Client: The target is NADH:ubiquinone oxidoreductase intermediate-associated protein 30 domain-containing protein, from Betaproteobacteria.

Target sequence: MTAPEAPSPATPETLAVPTLLFEFANPVAVAAWRAIDDRVMGGVSRSTLRHDPAGHAVFEGTVSLERHGGFASVRSSPGERGLPGAAACLLEVRGDKKQFKLSLLTDDGFDSLNYQAGFAPAGSDWQTLRLPLADFRASFRGHEIADAPPLDPARIRQVGLMIAARQAGPFALDIRRIGLA

Starting minibinder sequence: SEEERLEIIRELKAKIEFARKVLEKVPSLKKDSREFIELIIKVIQELLEEFEKGEGEEKDARSLKMAFELFFGSPRLQKKYPEVGRLYREFKQ

This is the structural model for those sequences.
């Protein structure tokens, strides 16, 4: 059987209680996040992570391809977010069927190696997506580093969300929680 | 501290000199590798500008150092370009 396993098939890991990195029912959780958009390359894309009174965050904004742009992202402040032995990141999301990326960084720098894996919500209902950590690929300023070590889940410091891949226009992604298992 | 800032500046200057030497002495580098080295040089120039003004962040220098070491220390790169490996070993001394 070669059927793809994404998103969120029932597995023994689904029975484990995840260690939450962010629980967005708490409105303070979004305060640690800031936009890091393609302005550093001269672009004009914009994004934010806001809290919705219904008890979740919204990653929203507009992607513009103008001026060599094409991405929008938000990133958490550094913190102790590692979980030794974690195998996957779990996201509870809904919304746009666009392609997003989860970013995990293992140090505190702005220009840190960015380990990323893609995901897409299936629709407007809340769903938990499972992103195996083994699928994350490292890059430095958008250039993949093929010989980078595998992501070490014990060393995670920053978490981010990104939309790119020439998906111009407005977007919105609702997020309840981000965790590791 | 001023002592830590000056040390970071010295280290960044040594790294940019090394990266430029690799570009000069290894003309066989493929386009992708040359572009990555040029990116590293650009980031070092940006960091030097910030540290010279007293505005640099030590964590950003550490992030650059990690990317630098992962690239130039890559066994795959050094096997493909043995002269890069020789130059990098000399740089590390």
């Amino acid at each position: 059987m070669t059927a793809p396993e994404a998103p969120s098939p029932a597995t023994p890991e689904t029975l484990a209680v995840p260690t939450l990195l962010f629980e967005f029912a708490n409105p303070v959780a979004v305060a640690a996040w800031r936009a890091i958009d393609d302005r550093v390359m001269g672009g004009v894309s914009r994004s934010t992570l806001r809290h919705d009174p219904a008890g979740h965050a919204v990653f929203e904004g507009t992607v513009s391809l103008e001026r060599h742009g094409g991405f929008a992202s938000v990133r958490s402040s550094p913190g102790e977010r590692g979980l030794p032995g974690a195998a996957a990141c779990l996201l509870e999301v809904r919304g746009d069927k666009k392609q997003f990326k989860l970013s995990l960084l293992t140090d505190d720098g702005f220009d840190s190696l960015n380990y990323q894996a893609g995901f897409a919500p299936a629709g407007s209902d809340w769903q938990t997506l499972r992103l195996p950590l083994a699928d994350f690929r490292a890059s430095f300023r958008g250039h993949e580093i093929a010989d980078a070590p595998p992501l070490d889940p014990a060393r995670i410091r920053q978490v981010g969300l990104m939309i790119a891949a020439r998906q111009a226009g407005p977007f919105a992604l609702d997020i309840r929680r981000i965790g590791l298992a | 501290s001023e002592e830590e800032r000056l040390e970071i500046i010295r280290e960044l200057k040594a790294k940019i000199e090394f990266a430029r030497k690799v570009l000069e002495k290894v003309p066989s580098l493929k386009k992708d590798s040359r572009e990555f080295i040029e990116l590293i040089i650009k980031v070092i120039q940006e960091l030097l500008e910030e540290f010279e003004k007293g505005e640099g962040e030590e964590k950003d220098a550490r992030s650059l150092k990690m990317a630098f070491e992962l690239f130039f220390g890559s066994p795959r790169l050094q096997k493909k370009y043995p002269e890069v490996g020789r130059l990098y070993r000399e740089f590390k001394q």

Consultant: All the structures and outcomes here are predicted by a model, and none has been checked by experiment.

Client: How does a candidate with L39W and A67W fare?

Consultant: It comes out far behind the starting design in the prediction. The binder's Leu39, on helix 2, rests against the target's Phe140 and Arg141, and its Ala67, on helix 3, also meets Phe140. With both tryptophans, the binder cannot be placed reliably. Two bulky rings may crowd this spot, though either could be responsible. The starting design remains the parent.

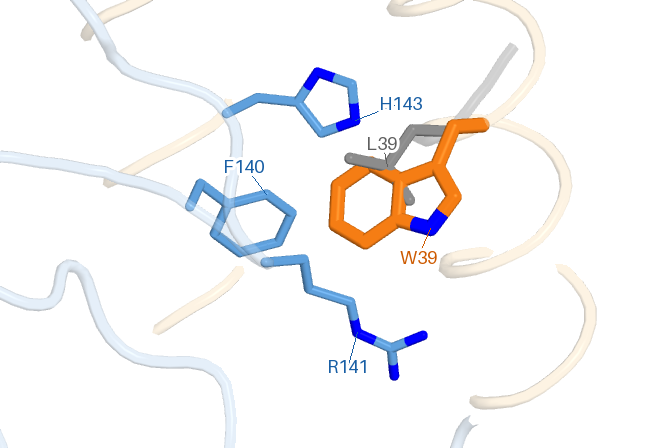
L39W is laid onto the parent's pose, with the old side chain gray, the new one orange, and target Phe140, Arg141 and His143 blue. These views use one predicted model apiece and draw its polar contacts as dashes; some don't hold up in repeat predictions, and the text doesn't count them.

Client: What about P75Y with R76N, on helix 4?

Consultant: Predicted affinity falls sharply. In the parent, binder Pro75 only grazes the target's Asp147, while binder Arg76 forms a salt bridge with it. The candidate has no dependable pose to inspect, but a short, neutral asparagine cannot replace that charge pairing, which may contribute.

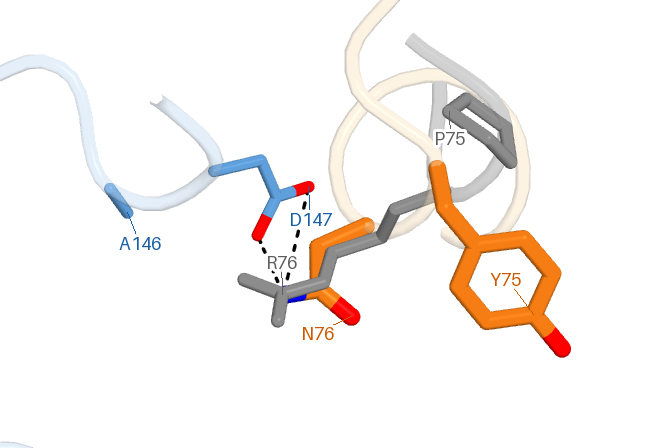
R76N and P75Y are shown with target Ala146 and Asp147.

Client: And S63L with L70I, on helix 3?

Consultant: Predicted affinity is lower. The parent's Ser63 hydrogen-bonds to target Ser112, and its Leu70 lies against target Leu113 and Pro149. Leucine lacks serine's hydroxyl, and isoleucine branches closer to the backbone than leucine. Either could spoil the fit, but this candidate's placement is too uncertain to tell.

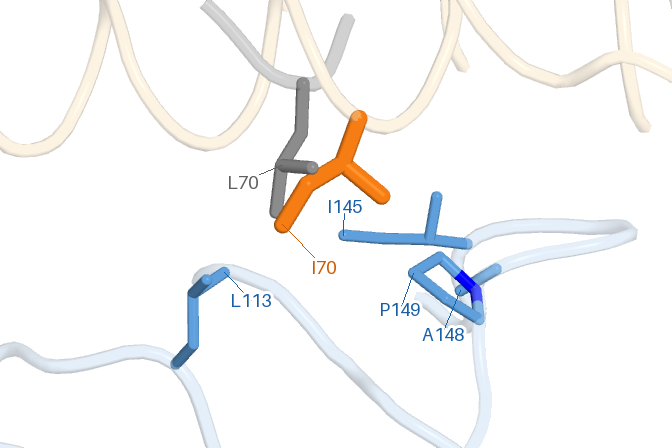
L70I appears among target Leu113, Ile145, Ala148 and Pro149.

Client: What does A67F do alone?

Consultant: Predicted affinity rises greatly, and this becomes the parent. Alanine reaches only the target's Phe140, whereas phenylalanine also reaches its Leu113 and Ile145, probably filling a hydrophobic space between the target's loops. Nearby contacts adjust: binder Val43 gains target Asp111, for example, while binder Ser63 loses its hydrogen bond to target Ser112.

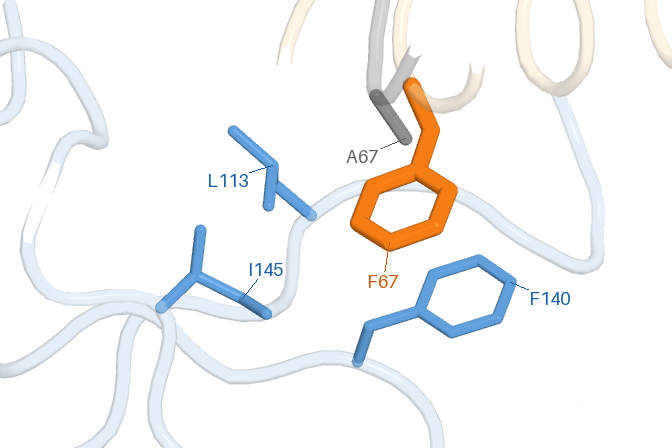
A67F is shown with target Leu113, Phe140 and Ile145.

Client: Suppose the same position takes F67Q.

Consultant: That candidate finishes far behind in the prediction, with no trustworthy pose. Glutamine has length, but its polar amide is presumably a poor partner for the three hydrophobic target side chains that the ring touches.

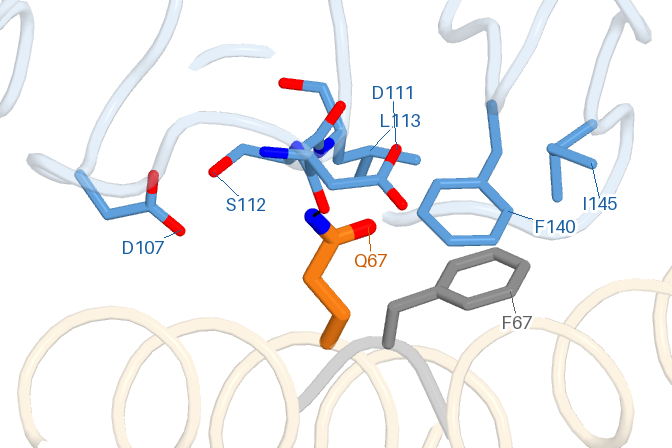
F67Q is drawn with target residues including Leu113, Phe140 and Ile145.

Client: How about S63K with L70M?

Consultant: Predicted affinity is much lower. In this parent, Ser63 hydrogen-bonds to the target's Asp107 and Gly109 backbone, while Leu70 nestles against the target's Leu113, Ala148 and Pro149. Lysine may be too long for serine's place despite the nearby acid, and methionine is more flexible than leucine. Without a reliable pose, both explanations are tentative.

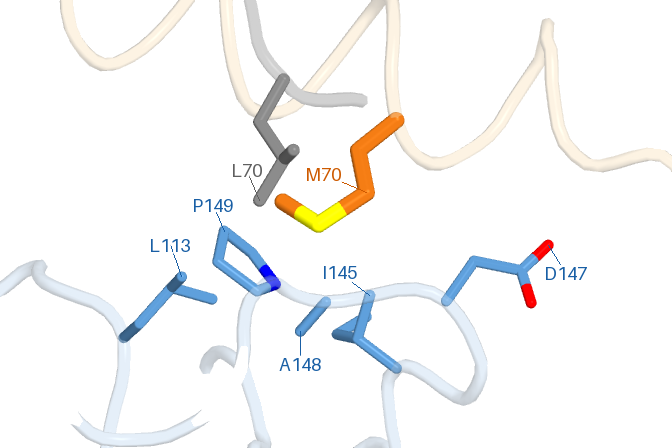
L70M is seen with target Leu113, Ile145, Asp147, Ala148 and Pro149.

Client: What happens with V43D and F67L?

Consultant: Predicted affinity falls. The parent's Val43, on helix 2, touches target Asp111, Phe140 and Arg141. Aspartate there forms a salt bridge with Arg141 but sits near the like charge of Asp111, and binder Glu46 loses its own bridge to Arg141. Binder Leu67 keeps target Leu113 and Phe140 but misses Ile145. The whole pose shifts, and new hydrogen bonds from binder Asp32 and Ser33 apparently do not compensate.

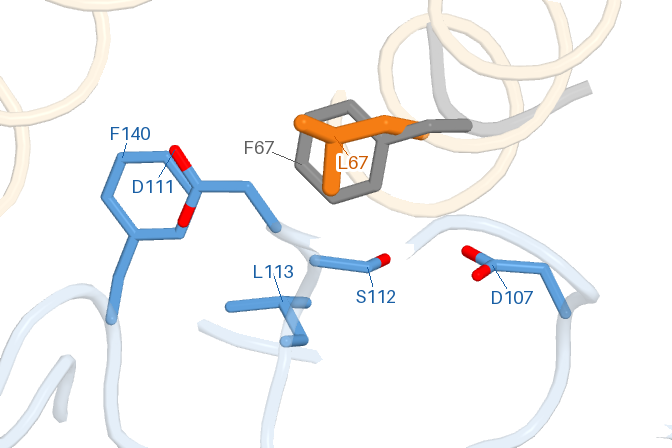
F67L is shown near target Leu113 and Phe140, with the parent laid onto the new pose.

Client: And F36L together with F67I?

Consultant: This pair comes out ahead in the prediction and is carried forward. On helix 2, binder Leu36 keeps target His143 but gives up Phe140 and Ile145. Binder Ile67 holds target Leu113 and Phe140 and trades Ile145 for Ser112. The binder's Leu39 and Leu64 also come into contact with Phe140. Smaller side chains may let the helices settle around that ring, though neither substitution can be credited alone.

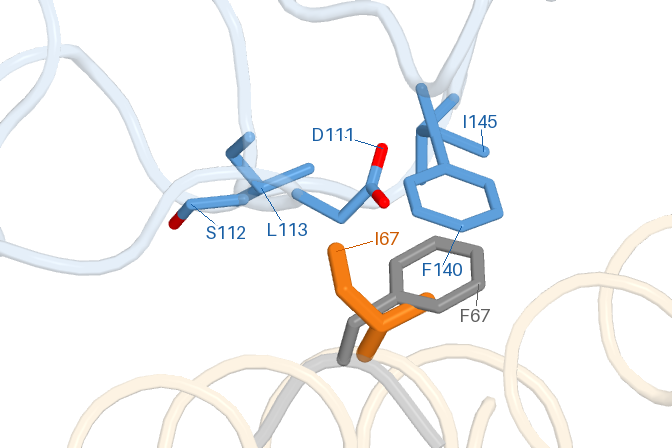
F67I appears with target Asp111, Ser112, Leu113, Phe140 and Ile145.

Client: Where does E57D with K59S land?

Consultant: Behind the new parent in the prediction. Binder position 57, in a loop, has no lasting target contact with either residue, and position 59, on helix 3, touches target Asp108 as lysine or serine. The contacts don't explain the decline, although losing a positive charge beside an acidic loop could matter.

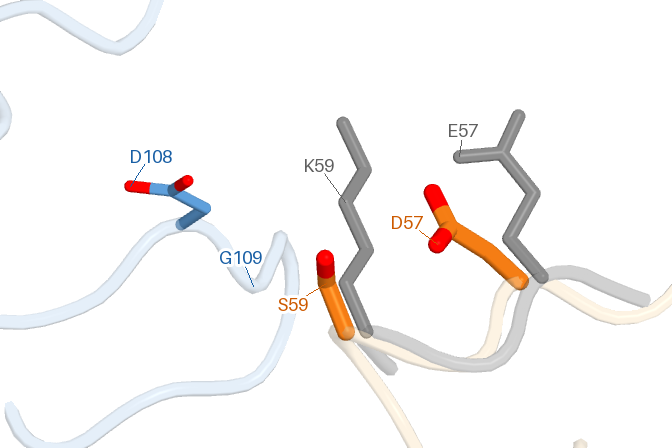
K59S and E57D are shown with target Asp108 and Gly109.

Client: Does I67L make a difference?

Consultant: Yes, predicted affinity is lower. Isoleucine touches the target's Ser112, Leu113 and Phe140, while leucine here retains only Phe140. The two are the same size and similarly hydrophobic, so the position of the branch seems to matter.

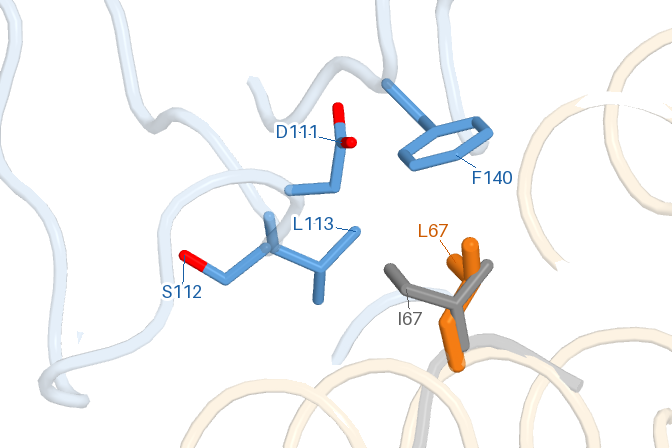
I67L is drawn beside target Asp111, Ser112, Leu113 and Phe140.

Client: What of D60I with L77F?

Consultant: Predicted affinity falls steeply. Binder Asp60, on helix 3, hydrogen-bonds to the backbone of target Phe110, which isoleucine's side chain cannot do. Binder position 77, on helix 4, has no persistent target contact either way. The binder also loses Glu46's salt bridge to target Arg141 and Leu70's contact with target Leu113, so the disturbance appears to spread.

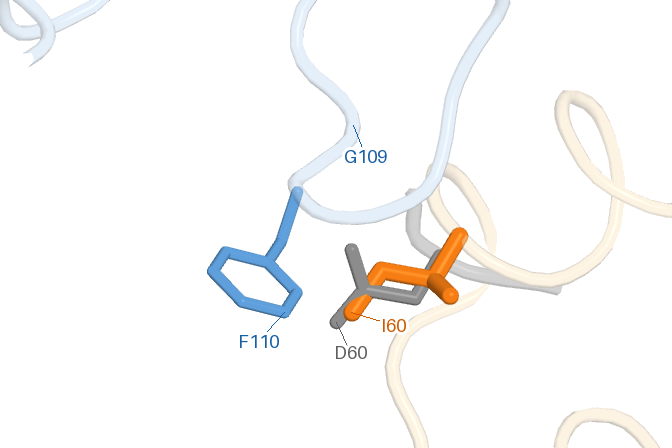
D60I is shown beside target Gly109 and Phe110.

Client: And I67A?

Consultant: The prediction puts it far behind. Alanine still touches target Phe140 but cannot span to Ser112 and Leu113. Binder Arg76 gains a backbone hydrogen bond to target Asp147, which seems a poor exchange for the lost hydrophobic packing.

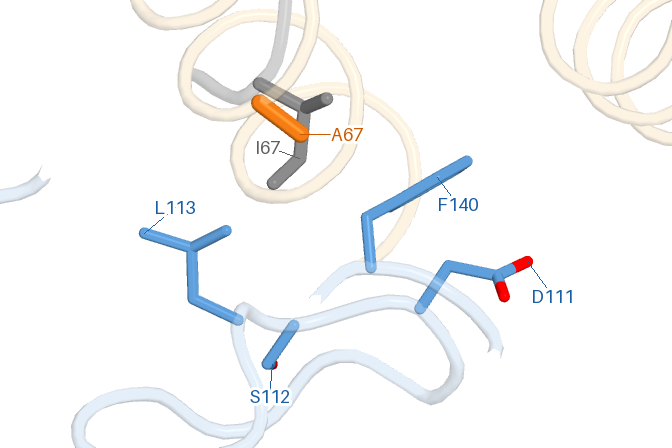
I67A appears with target Asp111, Ser112, Leu113 and Phe140.

Client: How does D60S do?

Consultant: Its predicted affinity is far lower. Serine merely brushes target Phe110, and the hydrogen bond to that backbone is gone. This substitution isolates binder Asp60 and suggests that polarity is not enough: the site probably needs the carboxylate's reach or charge.

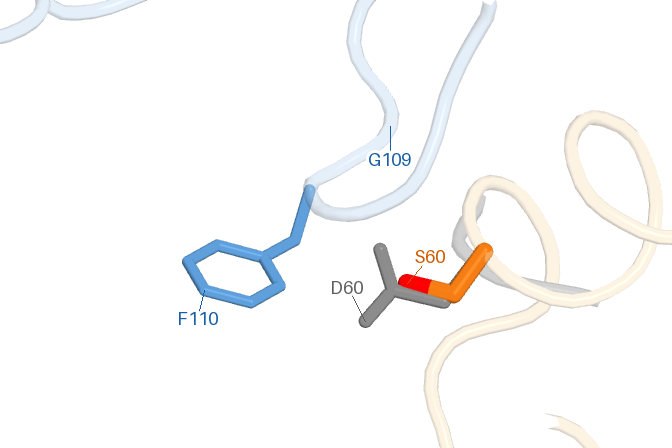
D60S is drawn next to target Gly109 and Phe110.

Client: What about M66A and I67A together?

Consultant: Predicted affinity falls a long way. In the parent, these helix 3 neighbors both lean on target Leu113, and as alanines neither does. Since I67A alone already costs a great deal, this says little about binder Met66.

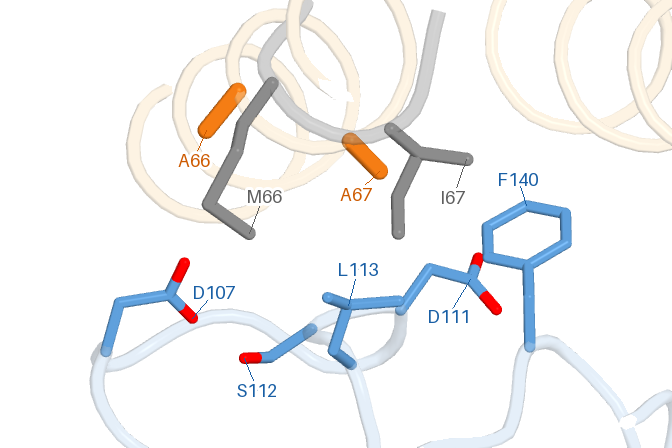
I67A and M66A are shown with target Asp107, Asp111, Ser112, Leu113 and Phe140.

Client: And K59M?

Consultant: It comes out behind in the prediction. Methionine keeps target Asp108 and even adds Asp107, but offers those acids no positive charge. Together with the serine candidate, this suggests that lysine's charge is worth more here than extra contact.

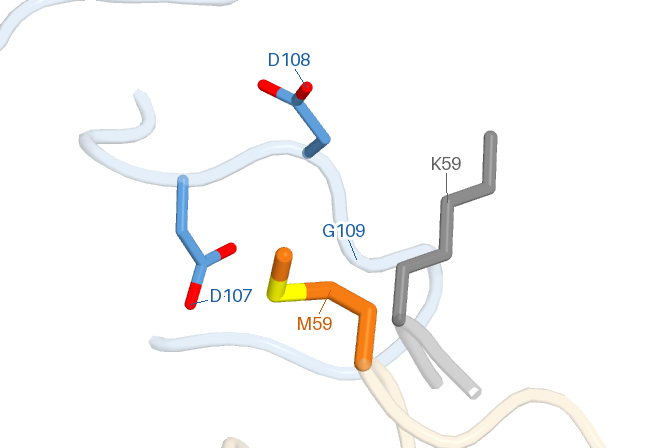
K59M appears beside target Asp107, Asp108 and Gly109.

Client: What comes of L39A with M66N?

Consultant: Predicted affinity is higher, making this the parent. Binder Ala39 keeps target Phe140 but lets go of Arg141 and His143, while binder Asn66 leaves target Leu113 and only skims Asp107. Target Phe140 regains binder Leu36 and loses binder Leu64, and binder Glu46 now lies near the like charge of target Asp111. These contacts don't readily explain the gain, and the two substitutions' effects cannot be separated.

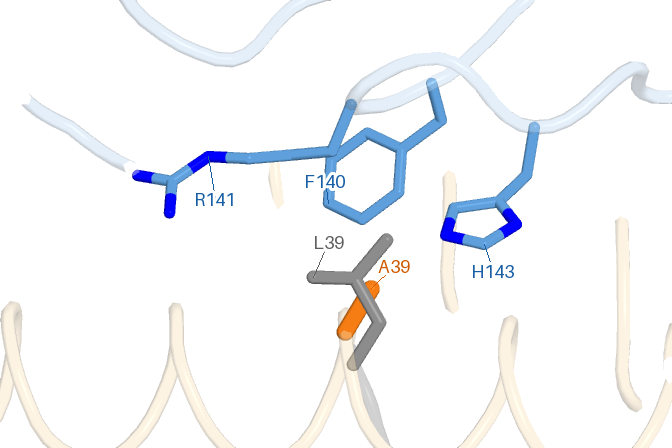
L39A is shown with target Phe140, Arg141 and His143.

Client: How about L36H with V43E?

Consultant: Predicted affinity falls heavily, and no convincing pose emerges. The parent's Leu36 touches target Phe140, His143 and Ile145, and its Val43 touches target Asp111, Phe140 and Arg141. Polar replacements probably cover Phe140 poorly, and glutamate may also repel Asp111.

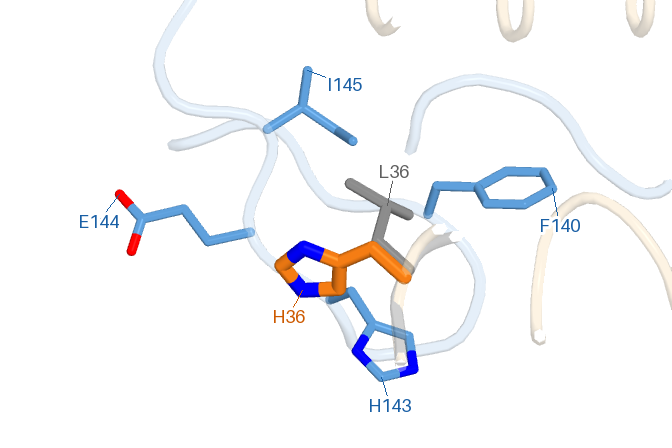
L36H is laid onto the parent's pose near target Phe140, His143, Glu144 and Ile145.

Client: Which design is best overall?

Consultant: The one carrying F36L, L39A, M66N and A67I relative to the start. Its predicted affinity is far higher than the starting design's, and its interface is modelled with confidence.

Final sequence: SEEERLEIIRELKAKIEFARKVLEKVPSLKKDSRELIEAIIKVIQELLEEFEKGEGEEKDARSLKNIFELFFGSPRLQKKYPEVGRLYREFKQ

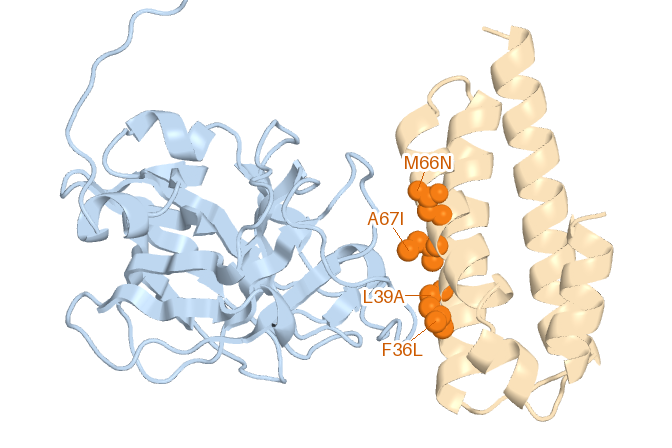
The whole final complex has the target in pale blue and the binder in pale orange, with side chains that differ from the start as orange spheres.

Client: So what does this target want from a binder?

Consultant: The predictions favor a hydrophobic face laid against the target's loops. Binder Leu36, Ala39, Ile40, Val43 and Ile67 surround target Phe140, while binder Ile67 and Leu70 cover target Leu113. The evidence is clearest at binder position 67, which needs a substantial nonpolar side chain: phenylalanine and isoleucine each far outdo alanine, and isoleucine beats leucine.

Around that face, they favor specific polar partners: binder Asp60 for the target's Phe110 backbone, and binder Lys59 beside target Asp108. The best design also pairs its Ser63 with target Asp107, its Glu46 with target Arg141, and its Ser74 and Arg76 with target Asp147, though no candidate changes these individually.

The predictions disfavor alanine or glutamine at binder position 67, and replacing Asp60 or Lys59. Paired substitutions also caution against acids at 43, long side chains at 63, and tryptophans at both 39 and 67.